The target is the putative N-acetylmannosamine-6-phosphate 2-epimerase of Staphylococcus aureus. The site considered here consists mostly of loops, with a short stretch of helix, and presents many charged and polar side chains alongside a few aromatic ones.

Target sequence: MLPHGLIVSCQALADEPLHSSFIMSKMALAAYEGGAVGIRANTKEDILAIKETVDLPVIGIVKRDYDHSDVFITATSKEVDELIESQCEVIALDATLQQRPKETLDELVSYIRTHAPNVEIMADIATVEEAKNAARLGFDYIGTTLHGYTSYTQGQLLYQNDFQFLKDVLQSVDAKVIAEGNVITPDMYKRVMDLGVHCSVVGGAITRPKEITKRFVQVMED

The binder is a helical miniprotein of 73 residues that starts without a reliably predicted position on the target.

Starting sequence: MRELTDPKKYRAAKRVLRYLMELSDNPEYSELYAAAQNPEKAGLTAAEIFALALELVEEAGEEELFARVLENV

This is the structural model for those sequences.
């Protein structure tokens, strides 16, 4: 079971300046020394490097694009197999109602439960309806990760209206809720924790210096 | 620059727009991202989506990012 507290997302894709399993393992070490209670990471290679470096639970994903689907987070059993091999403690996957490239969501959840019965699963969702469906399917955690990242949630940000979407998710499911996406400042982190999430995942605001740098520079652009 | 197939144009546009959406709240990014996810509903071709994505990249000053995205599609 994931601890209560801050989970730090350590990810840099091939097209980002910091793309390196070595760099991601050092990011995880820095986050650990800063008080993180867990790490979220992309790919078997990064997860293995992180697990060799820090003694923290890891939420694993594999981001892979499929031409005929908009589902790109742990979309098929291929990505699940890679994550099982990584020995991450939690597998996170897109749990939206969007069309998937191969298995249905129900089939993929059953696959994980059969092949890795000791691994917990985290649902990345965009809507309250998707959160309810993920709870019905028995996901251990429900994360707000994809809110604003689907065609039907475009323009929505987690912090809007005092995190109203997050409040709606919390009221709609009994499962453990994880706030992820648009948690940018320590005050936002405190707010989502006070609202009753199990933990919060913060990525770009901690581990993407390009994003952080732009946030400073942009205050001078009027 | 190698010639891009239609699927690669969609992939490149979606990848760069995900980055741009993380950097800024500009509603044009999420609007084009939604169109790239369902181009037939939006009434846009792959070439039109790619050209619009490039315009947004140039306005954002992110040409180097887009070049790296294109290398990886």
């Amino acid at each position: 079971m994931l601890p209560h507290g801050l989970i730090v997302s350590c990810q840099a894709l091939a097209d980002e300046p910091l793309h390196s399993s070595f760099i991601m393992s050092k990011m995880a070490l820095a986050a650990y020394e800063g008080g993180a209670v867990g790490i979220r990471a992309n790919t078997k290679e990064d997860i293995l490097a992180i697990k060799e470096t820090v003694d923290l639970p890891v939420i694993g994903i594999v981001k892979r694009d499929y031409d005929h689907s908009d589902v790109f987070i742990t979309a098929t059993s291929k990505e699940v197999d890679e994550l099982i091999e990584s020995q991450c403690e939690v597998i996170a996957l897109d749990a939206t109602l969007q069309q998937r490239p191969k298995e249905t969501l129900d089939e993929l959840v059953s696959y994980i439960r059969t092949h890795a019965p000791n691994v917990e699963i985290m649902a990345d969702i965009a809507t309250v309806e998707e959160a309810k469906n993920a709870a019905r399917l028995g996901f251990d955690y429900i994360g707000t990760t994809l809110h604003g990242y689907t065609s039907y949630t475009q323009g929505q940000l987690l912090y809007q209206n005092d995190f109203q979407f997050l409040k709606d998710v919390l009221q709609s499911v009994d499962a453990k809720v994880i706030a992820e996406g648009n948690v940018i400042t320590p005050d936002m982190y405190k707010r989502v924790m006070d609202l009753g999430v199990h933990c919060s995942v913060v990525g770009g605001a901690i581990t993407r210096p390009k994003e952080i740098t732009k946030r400073f520079v942009q205050v001078m652009e009027d | 620059m190698r010639e891009l197939t239609d699927p690669k144009k969609y992939r490149a546009a979606k990848r760069v727009l995900r980055y741009l959406m993380e950097l800024s709240d500009n509603p044009e990014y999420s609007e084009l991202y939604a169109a790239a996810q369902n181009p037939e509903k939006a009434g846009l071709t792959a070439a039109e989506i790619f050209a619009l994505a490039l315009e947004l990249v140039e306005e954002a000053g992110e040409e180097e990012l887009f070049a790296r995205v294109l290398e990886n599609v």

Every structure and outcome described here comes from computation rather than measurement. Each variant is made from, and compared with, the best design so far, called the parent sequence.

The first variant carries V69->I in binder helix 4, where the valine has no assignable target contacts. This substitution leaves predicted affinity about as it is. The extra methylene group does not settle the binder's position, and the parent sequence is retained.

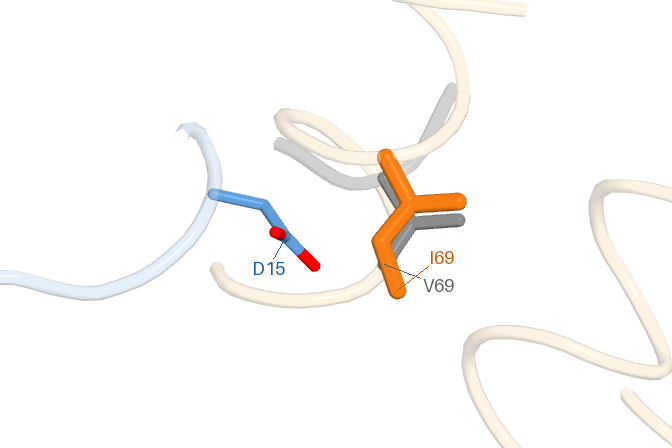
Binder substitution V69->I near target D15, with the old side chain in gray, the new one in orange and the target residue in blue. Each close-up shows one of several predicted models, with close polar atoms joined by dashes; the text follows the consensus of the predictions, so the two can differ.

The next variant combines R11->E in binder helix 1 with R68->V in helix 4. Neither arginine has an identifiable partner in the parent model. Together, the substitutions are predicted to disfavor binding and are discarded. Placement remains uncertain. The shift toward negative charge may matter, but the two effects cannot be separated.

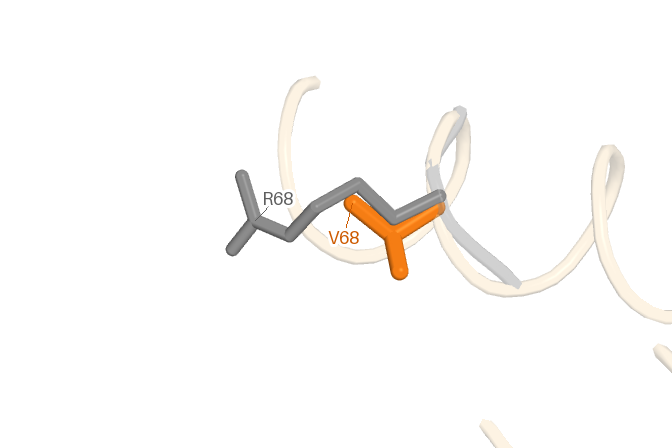
Binder substitution R68->V, with the old binder overlaid on the new pose and no target residue near enough to draw.

In binder helix 3, I49->M replaces a branched side chain, also without defined contacts, with a more flexible one. Modelled affinity after this change is reduced, so I49 stays. The binder still lacks a dependable placement, and no contact explains the loss.

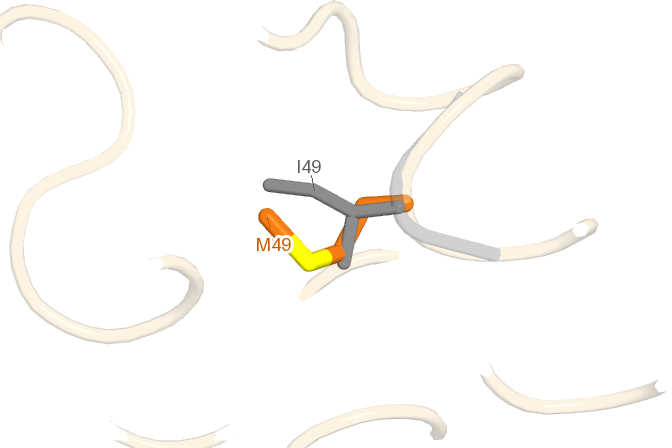
Binder substitution I49->M, with the old binder superimposed on the new pose and no target residue in range.

Y10->A removes an aromatic ring from binder helix 1, while E58->K reverses a charge in helix 3. Neither original residue has an established partner. The pair leaves expected affinity roughly unchanged and the placement unresolved, and neither is carried forward.

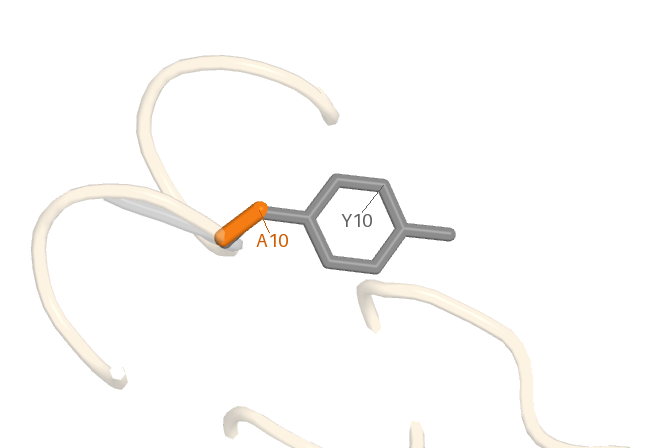
Binder substitution Y10->A, with no target residue close enough to show.

L65->H puts a polar ring in binder helix 4, in place of a leucine with no assignable contacts. The substitution slightly favors predicted binding and enters the parent sequence. The binder can now be placed, with its H65 resting against target D15 and hydrogen bonding to that residue's backbone. A leucine side chain cannot form this bond, which plausibly explains the small gain.

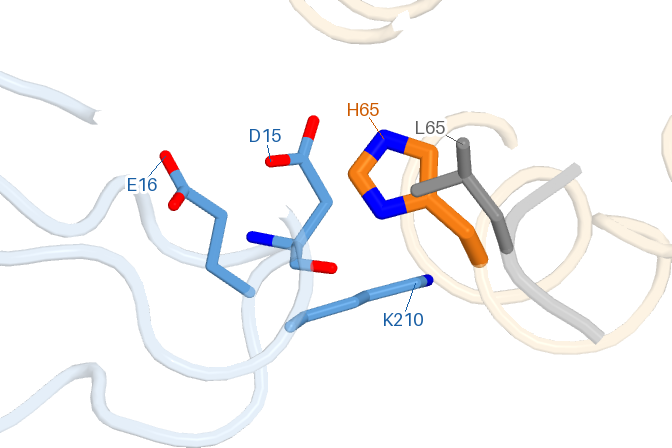
Binder substitution L65->H with target D15, E16 and K210.

P7->Y alters a proline in binder helix 1 that only grazes target D67. Predicted affinity after the substitution is reduced, and P7 is kept. The binder's placement becomes uncertain again. A bulky ring may fit poorly here, or proline's constrained backbone may help shape the helix.

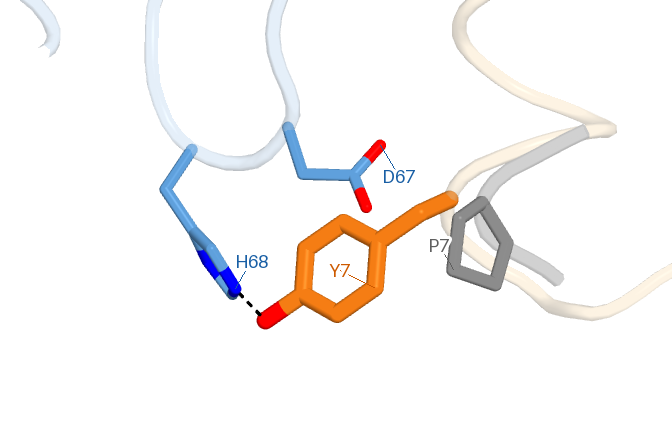
Binder substitution P7->Y with target D67 and H68.

A60->D introduces a carboxylate in binder helix 3, where alanine makes marginal contact with target K214. This change weakens computed affinity and is dropped. Although the neighboring lysine might suggest a salt bridge, no reliable arrangement emerges. Aspartate's lower helix propensity may outweigh any attraction.

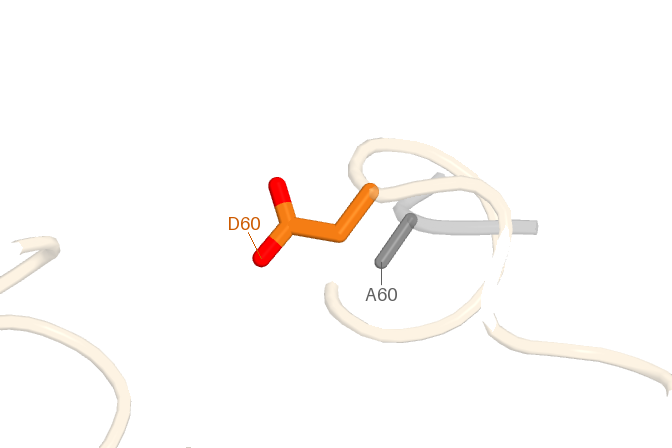
Binder substitution A60->D, with no target residue within drawing distance.

L23->N changes a leucine in binder helix 1 that lies against target E211 and K214. It disfavors binding in the model, so the parent sequence stands. The binder loses its defined position. Glutamate and lysine have hydrocarbon stems beneath their charged tips, and these probably suit a nonpolar neighbor better than an amide.

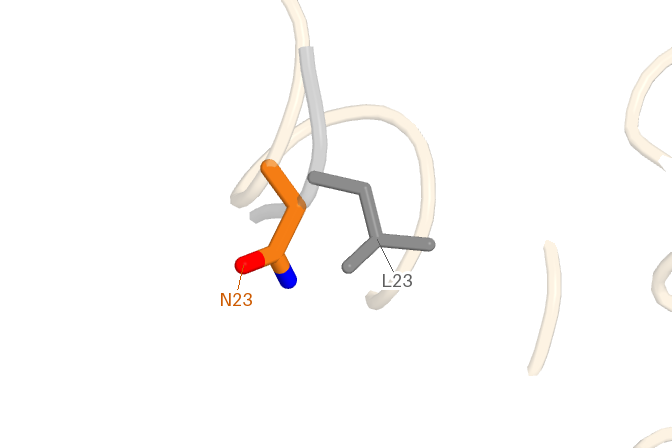
Binder substitution L23->N, with the old binder overlaid on the new pose and no target residue close enough to draw.

N38->Q lengthens a binder loop residue that has no consistent target contact. Expected affinity after the substitution is improved, and Q38 joins the parent sequence. The glutamine touches target S151, suggesting that an extra methylene gives the same amide chemistry useful reach.

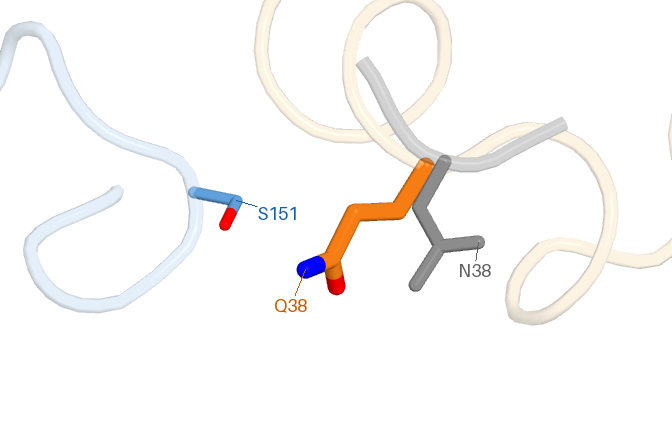
Binder substitution N38->Q with target S151.

P7->H replaces the binder proline that brushes target D67. It weakens predicted affinity and is not retained. Histidine makes similarly faint contact with D67. Elsewhere, binder E22 and S30 gain contacts with target Y149 and Q154, respectively, while binder Y33 loses its contact with Y149. These shifts do not clearly explain the result, but neither ring tried here matches proline.

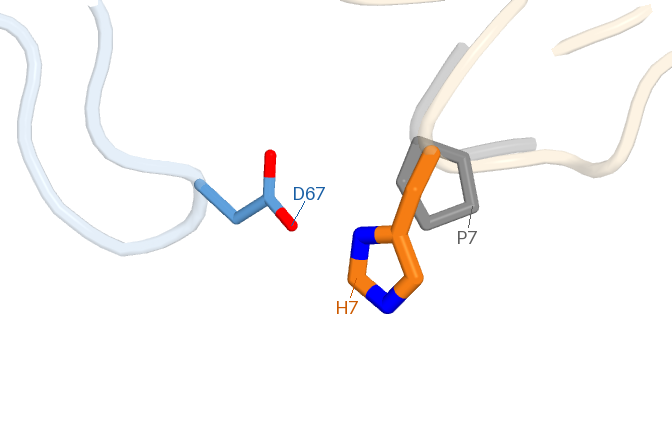
Binder substitution P7->H with target D67.

The next variant pairs D25->K with H65->Y. Binder loop residue D25 contacts target L157 and hydrogen bonds to Y159, while binder H65 holds the backbone of target D15. The combination strongly disfavors predicted binding and is discarded. No dependable placement survives. Disturbing hydrogen bonds at separate parts of the site is a likely cause, although neither substitution can be blamed alone.

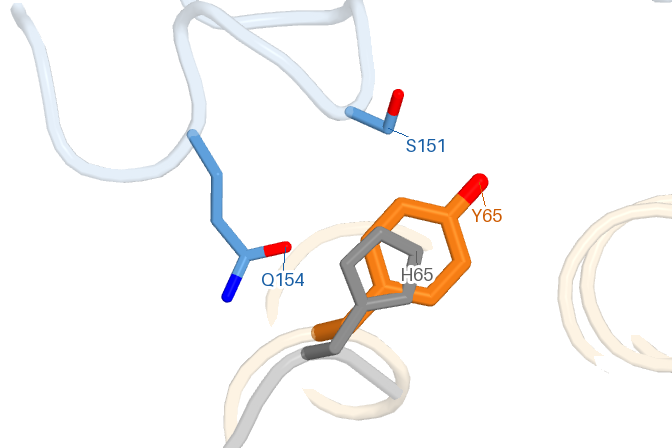
Binder substitution H65->Y with target S151 and Q154, the old binder being superimposed on the new pose.

L23->V shortens the binder leucine that contacts target E211 and K214. Modelled affinity after this change is improved, and V23 is carried forward. Valine keeps the contact with E211 but not K214, and binder H65 loses its hydrogen bond to target D15. The contacts alone do not explain the gain. Given the asparagine result, a compact, nonpolar side chain may simply fit best.

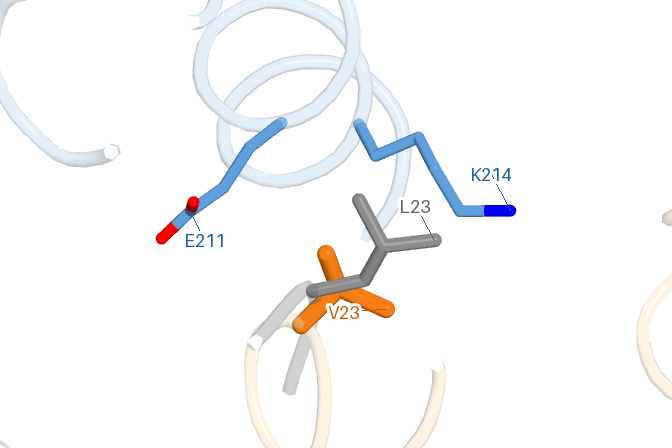
Binder substitution L23->V with target E211 and K214.

D25->V and R68->H come together in the following variant. In the parent sequence, binder D25 lies against target L157 and binder R68 against target D15. The pair greatly weakens computed affinity and is rejected. The binder can no longer be placed with confidence. Both variants that replace D25 fare very poorly, hinting that the aspartate matters, but each includes a second substitution.

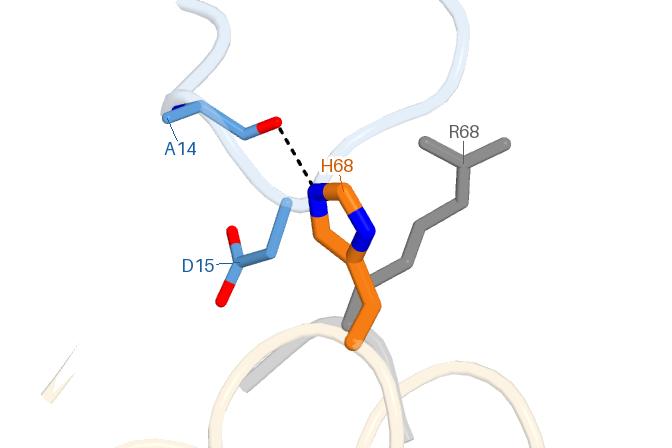
Binder substitution R68->H with target A14 and D15.

K8->Q changes a binder helix 1 residue with no persistent contact, while E62->Y replaces a helix 4 glutamate that forms salt bridges with target K210 and K214. Together they favor predicted binding, and both enter the parent sequence. Q8 still has no steady partner, whereas Y62 lies against target K210, E211 and K214 and hydrogen bonds to E211. Binder S30 gains contact with target Q154, and binder H65 recovers its backbone hydrogen bond to target D15. The ring may cover the lysine stems while its hydroxyl engages the glutamate, although no variant separates its contribution from that of Q8.

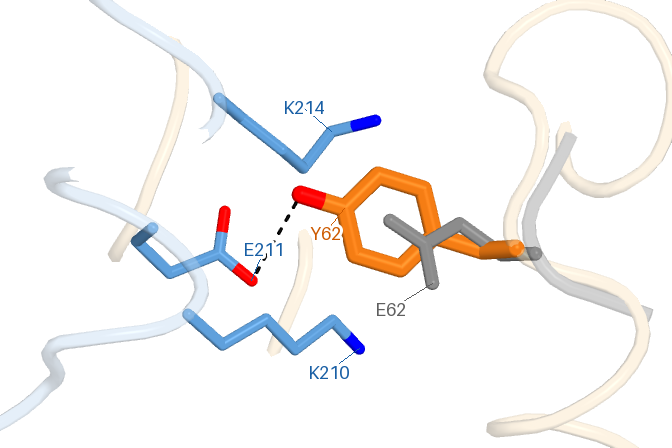
Binder substitution E62->Y with target K210, E211 and K214.

V23->S places a small hydroxyl side chain where the binder's valine meets target E211. Predicted affinity after the substitution is sharply reduced, so V23 stays. Serine still touches E211, and binder M21 and A60 gain backbone hydrogen bonds to target Y149 and K214, respectively. Added hydrogen bonds therefore need not mean a better design. As with asparagine, the loss of nonpolar character probably carries a cost.

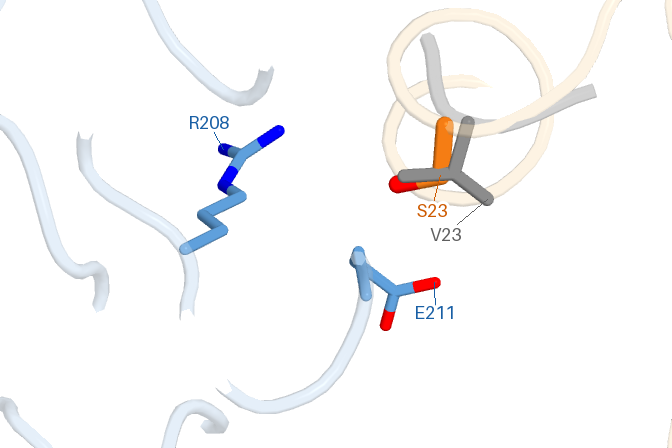
Binder substitution V23->S with target R208 and E211.

The best design overall carries K8->Q, L23->V, N38->Q, E62->Y and L65->H. It is predicted to bind far better than the starting design, with moderate confidence in the modelled interface.

Final sequence: MRELTDPQKYRAAKRVLRYLMEVSDNPEYSELYAAAQQPEKAGLTAAEIFALALELVEEAGYEEHFARVLENV

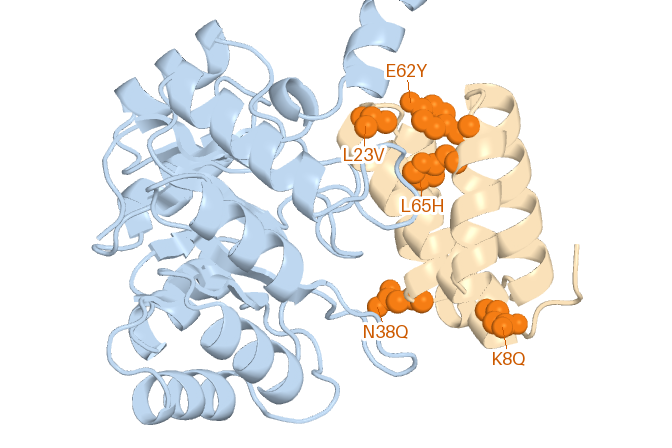
The final complex, with the target in pale blue, the binder in pale orange and side chains that differ from the start as orange spheres.

The predictions favor a binder that complements this target's charges and fits closely against its side chains. In the final model, binder R11, K14 and R18 form salt bridges with target D67, D70 and D65, respectively, and binder E22 pairs with target R208. Binder Y19 hydrogen bonds to target E211, and binder M21 rests on target Y149. Binder D25, S30, A34 and Q37 line the target loop from S151 to Y159. None of these positions is tested alone.

Single substitutions support a compact nonpolar residue at binder position 23, a histidine at 65 to reach the backbone of target D15, and a glutamine at 38, although its contact with target S151 is not evident in the final model. Tyrosine at binder position 62, facing the target helix, is favored as part of a pair. The predictions argue against small polar residues at 23, aromatic replacements for P7 and aspartate at 60. On the less direct evidence of paired substitutions, they also favor keeping binder R11, D25 and R68.